User: The target is a HicA family addiction module toxin from Lactobacillus, and the binder is an antibody Fv.
Target sequence: MVKRRDIINDLKSKGMIIDEGKRNNRHAKIINPYNNLKAPLARHREISFFTVKALYKELGLDEPISLKR
Starting Fv: VH: QVQLQQSGSELVRPGASVKLSCKASGYTSRRDFPHWVKQRPGQGLEWIGTILHRFSEPYYDEKFKNKATLTVDTSSSTAFMQLSSLTSEDSAVYFCTRDFADGGAGDYFAYWGQGTLVTVSA VL: QAVVTQESALTTSPGETVTLTCRSSTGAAADLYIINWVQEKPDHFFTGLIGDTNYRAPGVPARFSGSLIGHKAALTITGAQTEDESVYFCALELEDLVVFGGGTKLTVL

Predicted starting complex, target first:
Amino acid sequence: MVKRRDIINDLKSKGMIIDEGKRNNRHAKIINPYNNLKAPLARHREISFFTVKALYKELGLDEPISLKR
Amino acid sequence: QVQLQQSGSELVRPGASVKLSCKASGYTSRRDFPHWVKQRPGQGLEWIGTILHRFSEPYYDEKFKNKATLTVDTSSSTAFMQLSSLTSEDSAVYFCTRDFADGGAGDYFAYWGQGTLVTVSA
Amino acid sequence: QAVVTQESALTTSPGETVTLTCRSSTGAAADLYIINWVQEKPDHFFTGLIGDTNYRAPGVPARFSGSLIGHKAALTITGAQTEDESVYFCALELEDLVVFGGGTKLTVL
Repeated sequence: MVKRRDIINDLKSKGMIIDEGKRNNRHAKIINPYNNLKAPLARHREISFFTVKALYKELGLDEPISLKR
Repeated sequence: QVQLQQSGSELVRPGASVKLSCKASGYTSRRDFPHWVKQRPGQGLEWIGTILHRFSEPYYDEKFKNKATLTVDTSSSTAFMQLSSLTSEDSAVYFCTRDFADGGAGDYFAYWGQGTLVTVSA
Repeated sequence: QAVVTQESALTTSPGETVTLTCRSSTGAAADLYIINWVQEKPDHFFTGLIGDTNYRAPGVPARFSGSLIGHKAALTITGAQTEDESVYFCALELEDLVVFGGGTKLTVL
């Protein structure tokens, strides 16, 4: 499992836009401004490894080694 | 309204291969992770692996890496598992299970197929 | 490989509260895993109950709840009913591996 906080920090460091939306939204919208790809990320504290893999692929990014732990 | 329909039971000889299928209907998630699970009589559940449906990227338990091959047909919402070099240890009921991935930690193992009985008989 | 341990059997009565537990043999705290709970009814009829520690699957009665107690994952049935007599499996996800527990047979008398 992967901490949501670490995913958000890594995505920000890579220039991704994090749109948390309104407080009643179940998901943040992650936007890659370099290729216009978008992907949802749940507001849960912890995220499945498989979901993280899919998220980075949906954004056109390579997964970071630091998130494997 | 999600339904997972698995292929019919198999009676096969040692050394053969089989290909099992799992077709979803009513499924609309963009994140689809079909999982495969083995249950032998009187035993619990063994996770075989999963596949990221959209990307055709499989992940396996080490125990099954040389036994199972996971594939998908994205156009039909069908997942497949091929089991090779069958022995009596492979006689079991095999389940597919799928989840609505919702962009994070989801409801893993929410929906299950009916199971496929594989019997390996000399 | 990690082994996931559950009580082999538990007995309760209608209306009672019962808690099933699930832990990893590595001794890692349960908050290091994505934790799921699955119910098996007779003839291999499986349904998901709880995902990601405490999120109920659609249609699952509110008497089922998931939590963490110390190093263990817990499934609590508050006000058990006779139809809750089943085998309950937990599944722990750590990295790219999922491991099922041995299952707990719950009897409701």
What is the site like?

Reply: It combines a helical stretch, running from target Phe49 to Glu58, with neighboring strands and loops that include His27, Pro40 and His44. HC and LC mark the binder's heavy and light chains, each numbered sequentially, and residues without either label are the target's. All structures and outcomes are computed rather than measured, with binding judged by how a structure prediction model rates each variant's interface.

User: The first variant is HC G104L/LC D31T/LC L32E. HC Gly104 hydrogen-bonds to Thr51 through its backbone, while LC Asp31 and LC Leu32 only graze Met1. What happens?

Reply: Predicted affinity increases, and this variant becomes the reference. HC Leu104 packs against His27, and both LC replacements stay peripheral. HC Arg30 gains a salt bridge to Glu58, while HC Asp102 loses its hydrogen bond to His27. The added packing may help, but the three edits cannot be separated.

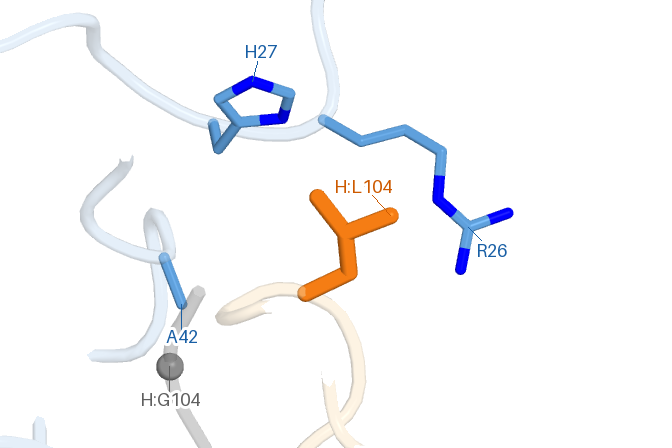
HC G104L near target Arg26, His27 and Ala42, with the old binder laid onto the new pose (old side chain gray, new one orange, target blue). These views use one predicted model apiece and draw its polar contacts as dashes; some don't hold up in repeat predictions, and the text doesn't count them.

User: What about HC F33L/HC G103K/LC E95R? HC Phe33 lies against Phe50, Thr51 and Ala54, HC Gly103 has no stable contact, and LC Glu95 brushes Met1, Phe49 and Arg69.

Reply: Predicted affinity is about level, so the reference stays. HC Leu33 retains only Phe50, HC Lys103 finds no lasting partner, and LC Arg95 remains marginal. Opposing effects could be cancelling out.

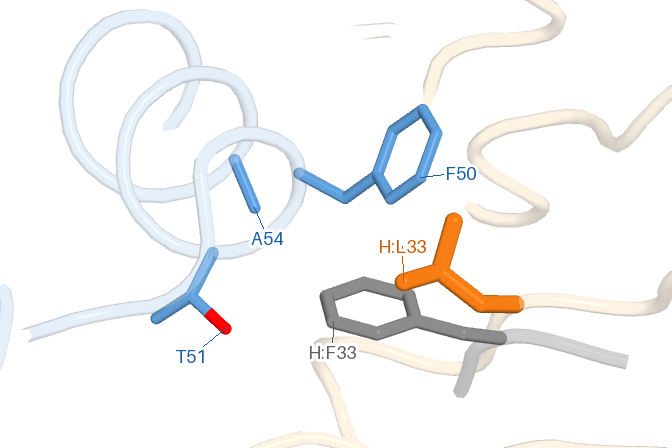
HC F33L beside target Phe50, Thr51 and Ala54.

User: HC Leu52, in CDR-H2, packs against Lys53. How does HC L52Y fare?

Reply: It is far less likely to bind, by the model, which cannot place the variant confidently. A bulky, rigid ring may not fit so close to the helix.

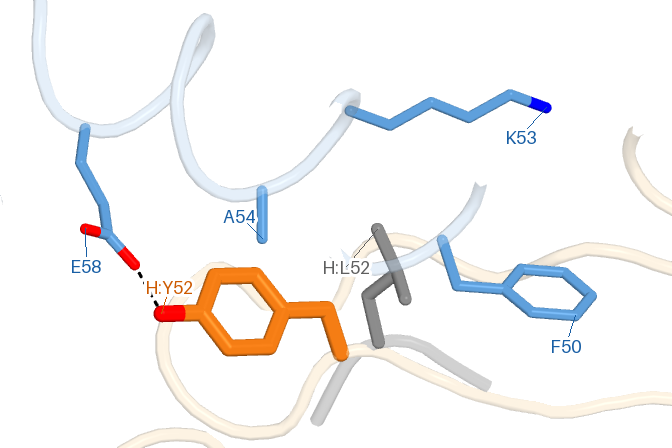
HC L52Y among target Phe50, Lys53, Ala54 and Glu58.

User: And HC Y59N, where the tyrosine rests on Phe49, Phe50 and Lys53?

Reply: The predicted effect is strongly negative, and no reliable pose emerges. A small polar amide probably cannot replace a ring that covers aromatic side chains and part of a lysine.

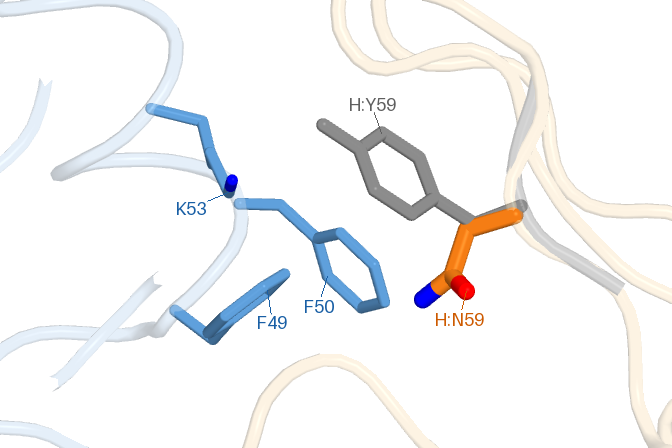
HC Y59N laid onto the earlier design's pose, with target Phe49, Phe50 and Lys53.

User: Consider HC F33L/HC Y59S/HC L104F. The first two positions flank Phe50, and HC Leu104 contacts His27.

Reply: Predicted affinity decreases sharply, leaving the binding geometry uncertain. Losing HC Tyr59 is the natural suspect, given the asparagine result, but no edit is isolated here.

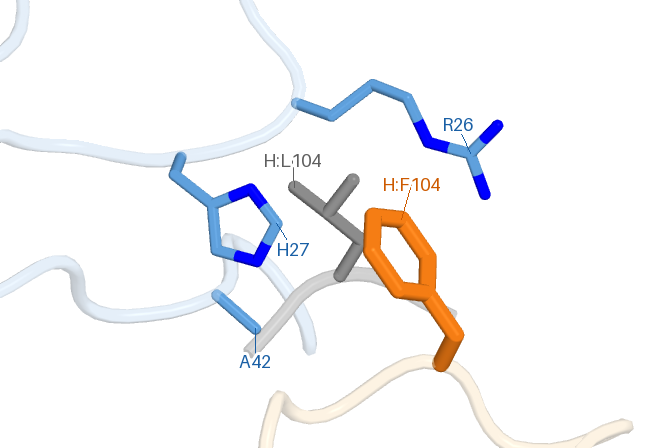
HC L104F near target Arg26, His27 and Ala42.

User: HC Arg30 packs on Pro40 and pairs with Glu58. What does HC R30A do?

Reply: The prediction hardly moves, and the reference stands. HC Ala30 merely skims Glu58. The salt bridge seems dispensable, perhaps because neighboring HC Arg31 also reaches Pro40 and Glu58.

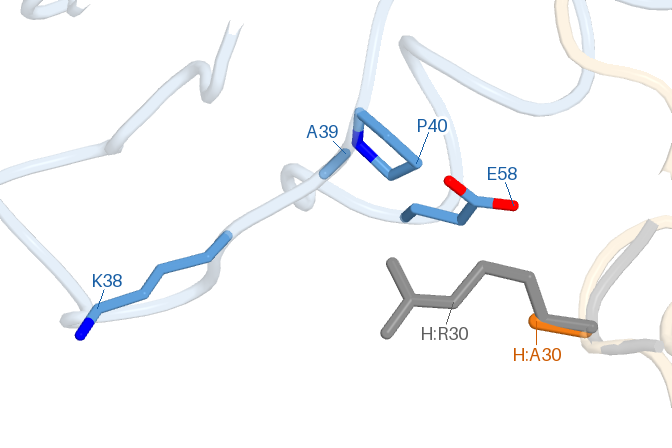
HC R30A with target Lys38, Ala39, Pro40 and Glu58.

User: HC G103M changes a CDR-H3 glycine that has no consistent target contact. The result?

Reply: It is computed to be unfavorable. The methionine just brushes His27, and HC Arg30 loses its salt bridge. These contacts explain little, and since lysine here was tolerated alongside other edits, glycine is not clearly required.

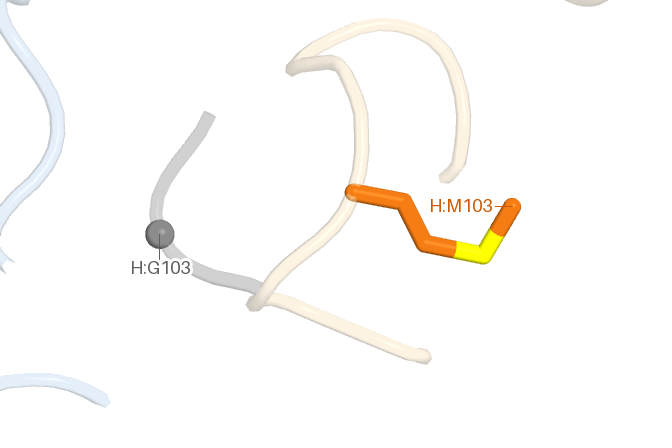
HC G103M, with the old binder laid onto the new pose and no target residue near enough to draw.

User: HC Glu57 packs against Lys57 and forms a salt bridge with it. What about HC E57D?

Reply: Predicted affinity decreases steeply, with no trustworthy pose. Aspartate keeps the charge but is one methylene shorter, so reach probably matters.

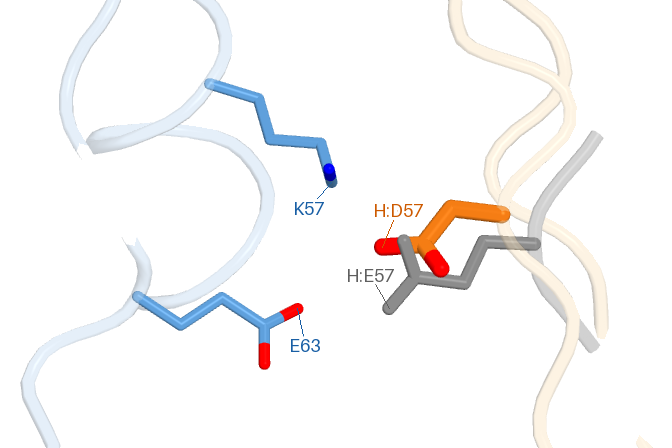
HC E57D near target Lys57 and Glu63.

User: HC F33Y adds a hydroxyl to the ring that touches Phe50, Thr51 and Ala54. How does it compare?

Reply: It is inferior by the score. Tyrosine holds on to Phe50 alone. Leucine lost the same contacts in a variant that held level, so the likelier problem is fitting a polar hydroxyl into this largely nonpolar spot.

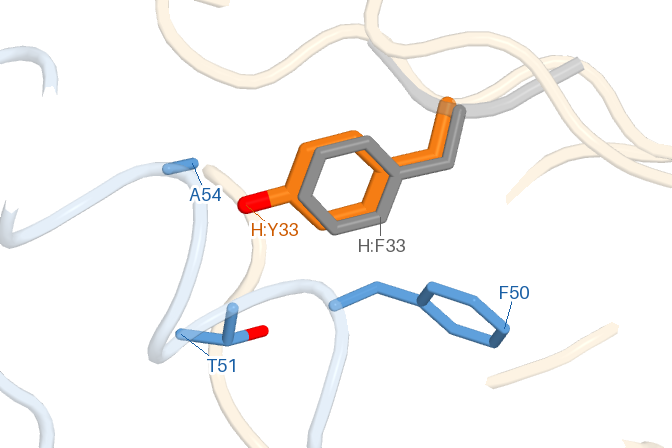
HC F33Y beside target Phe50, Thr51 and Ala54.

User: What does HC E57Y do in place of the glutamate paired with Lys57?

Reply: The predicted effect is negative, though milder than with aspartate. Tyrosine still packs on Lys57 but cannot form the salt bridge, and contacts shift elsewhere, with LC Glu93 losing its hydrogen bond to Ser48. Together, the two replacements suggest that both length and charge count.

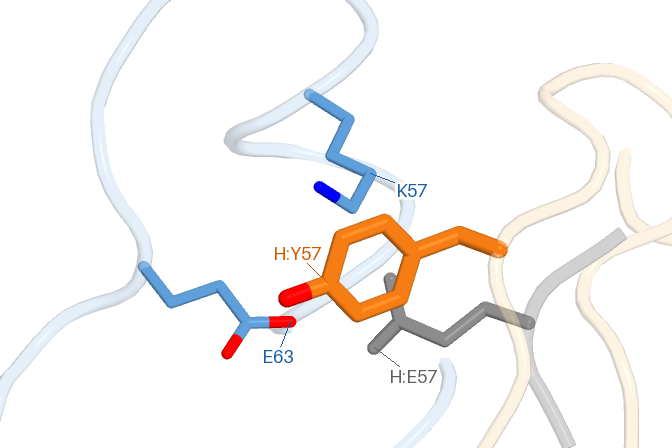
HC E57Y near target Lys57 and Glu63.

User: LC Asp52, in CDR-L2, hydrogen-bonds to His44. What happens with LC D52T?

Reply: Predicted affinity is essentially unchanged, so the edit is not kept. Threonine makes only glancing contact with His44, suggesting that the hydrogen bond contributes little.

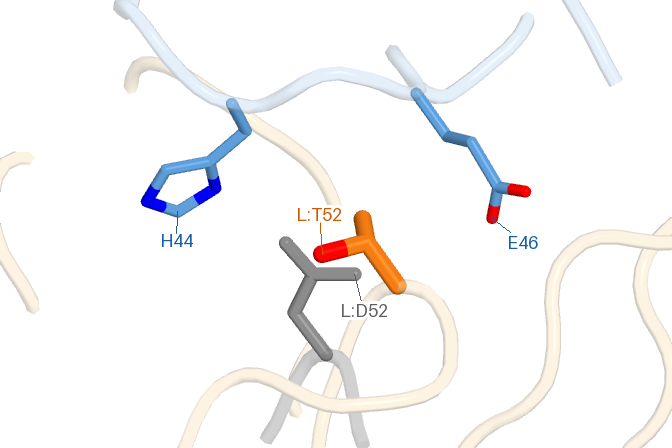
LC D52T with target His44 and Glu46.

User: Take HC F55W/LC Y33R/LC D96E. HC Phe55 packs on Lys57 and Glu58, LC Tyr33 grazes Met1, and LC Asp96 sits against Phe49 and Phe50.

Reply: The set is computed to be neutral, leaving the reference in place. HC Trp55 adds Ala54, LC Arg33 stays peripheral, and LC Glu96 loses Phe50. Elsewhere LC Glu32 gains a salt bridge to Lys3 as HC Arg30 loses its own, so gains and losses may balance.

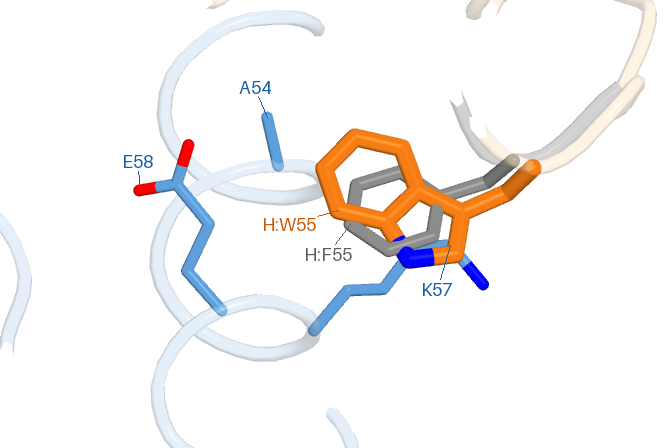
HC F55W against target Ala54, Lys57 and Glu58.

User: HC Arg54 makes only slight contact with Glu58. How about HC R54Y?

Reply: This variant is much less likely to bind, by the model, and has no dependable pose. So faint a contact does not explain the drop. The arginine might support the shape of CDR-H2 or attract Glu58 from a distance.

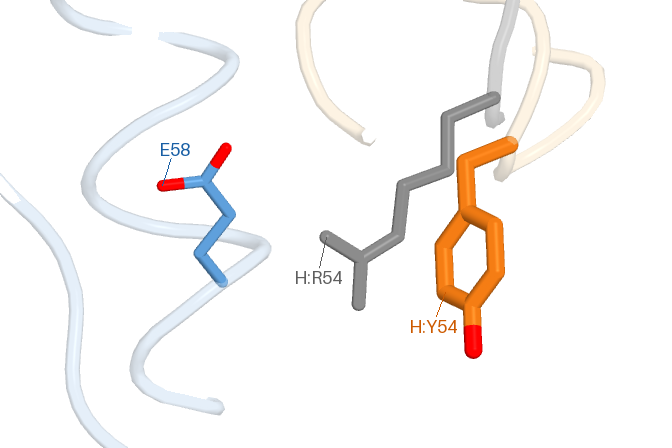
HC R54Y near target Glu58.

User: HC L104K replaces the leucine lying against His27. What follows?

Reply: Predicted affinity decreases. Lysine makes no steady contact, and although HC Tyr108 picks up Ser48, the hydrogen bonds from LC Asp52 to His44 and LC Glu93 to Ser48 disappear. A positive charge may be unwelcome near Arg26, where leucine offers nonpolar packing.

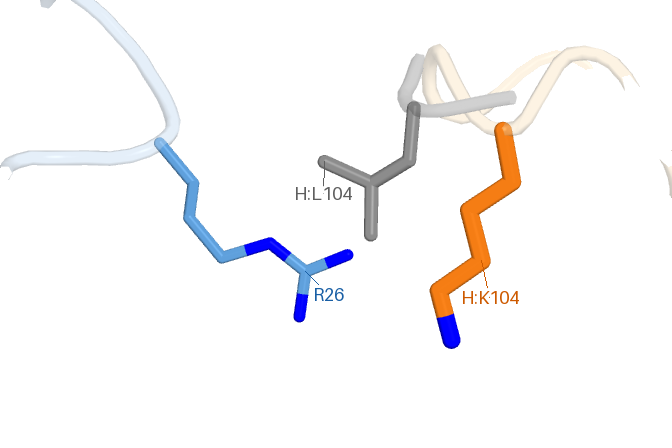
HC L104K near target Arg26, with the old binder laid onto the new pose.

User: And LC D52Y, again replacing the aspartate bonded to His44?

Reply: It is computed to be favorable and becomes the reference. Tyrosine packs on His44, Glu46 and Ile47 and hydrogen-bonds to the Ser48 backbone. LC Glu93 gains a bond to the Met1 backbone, while HC Arg30 lets go of Pro40 and Glu58. Since threonine made no difference, the benefit probably comes from the ring's reach along this loop rather than from removing a charge.

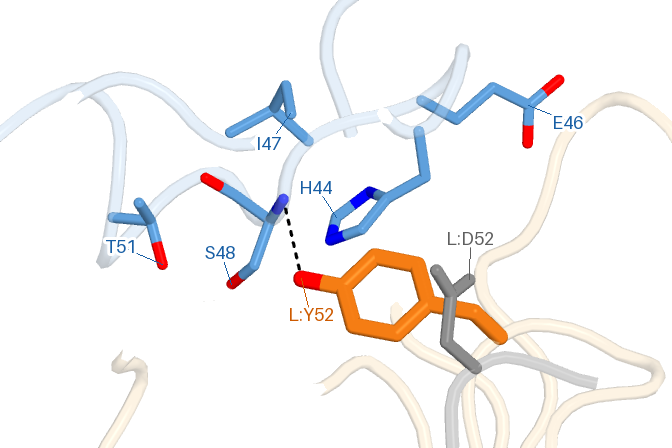
LC D52Y with target His44, Glu46, Ile47, Ser48 and Thr51.

User: What about HC T28I/HC F55Y/LC E95I? HC Thr28 has no stable contact, HC Phe55 now covers Ala54, Lys57 and Glu58, and LC Glu95 skims Met1 and Phe49.

Reply: It is far inferior by the score. HC Ile28 still has no steady partner, HC Tyr55 keeps only Lys57, and LC Ile95 packs on Phe49. HC Leu52 loses Phe50, and HC Arg31 and HC Phe33 lose Thr51. Looser packing on the helix may be responsible, but no single edit can be blamed.

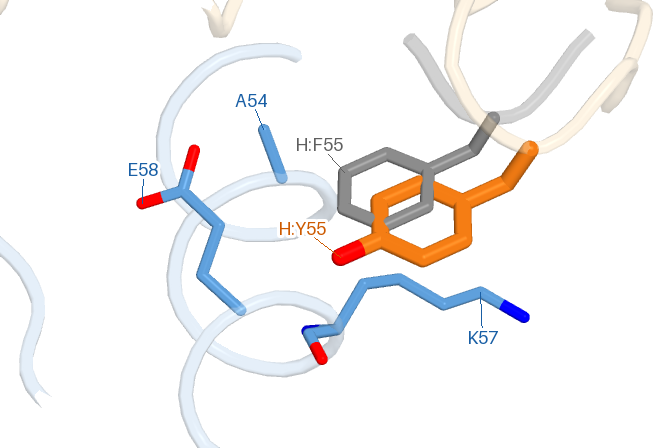
HC F55Y against target Ala54, Lys57 and Glu58.

User: Which design comes out best overall?

Reply: The one carrying HC G104L/LC D31T/LC L32E/LC D52Y. Its predicted affinity is far above the start's, though the modelled interface is only moderately confident.
Final Fv: VH: QVQLQQSGSELVRPGASVKLSCKASGYTSRRDFPHWVKQRPGQGLEWIGTILHRFSEPYYDEKFKNKATLTVDTSSSTAFMQLSSLTSEDSAVYFCTRDFADGLAGDYFAYWGQGTLVTVSA VL: QAVVTQESALTTSPGETVTLTCRSSTGAAATEYIINWVQEKPDHFFTGLIGYTNYRAPGVPARFSGSLIGHKAALTITGAQTEDESVYFCALELEDLVVFGGGTKLTVL

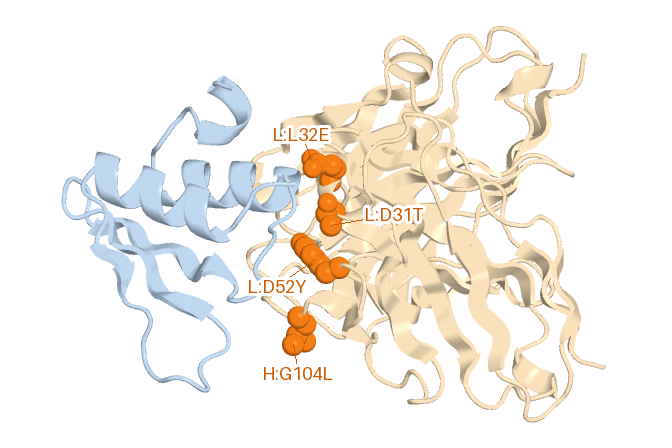
The whole final complex, with the target pale blue, the binder pale orange and side chains that differ from the start as orange spheres.

User: What does this target want from a binder?

Reply: The predictions favor close, largely nonpolar packing around Phe50 and its helix: phenylalanine at HC 33, leucine at HC 52, tyrosine at HC 59 and an aromatic ring at HC 55. HC His35, HC Trp47 and HC Thr50 also surround Phe50, while HC Arg31 pairs with Glu58 and LC Glu93 bonds to Ser48, but none of these is varied.

Lys57 is best met by a full-length glutamate at HC 57, and the His44 to Ser48 loop by tyrosine at LC 52. Near Arg26 and His27, leucine at HC 104 is preferred to lysine. HC Arg54 is worth keeping despite its faint contact, whereas HC Arg30 appears optional. The predictions argue against tyrosine at HC 33, 52 or 54, a small polar residue at HC 59, methionine at HC 103, and shortening or neutralizing HC Glu57.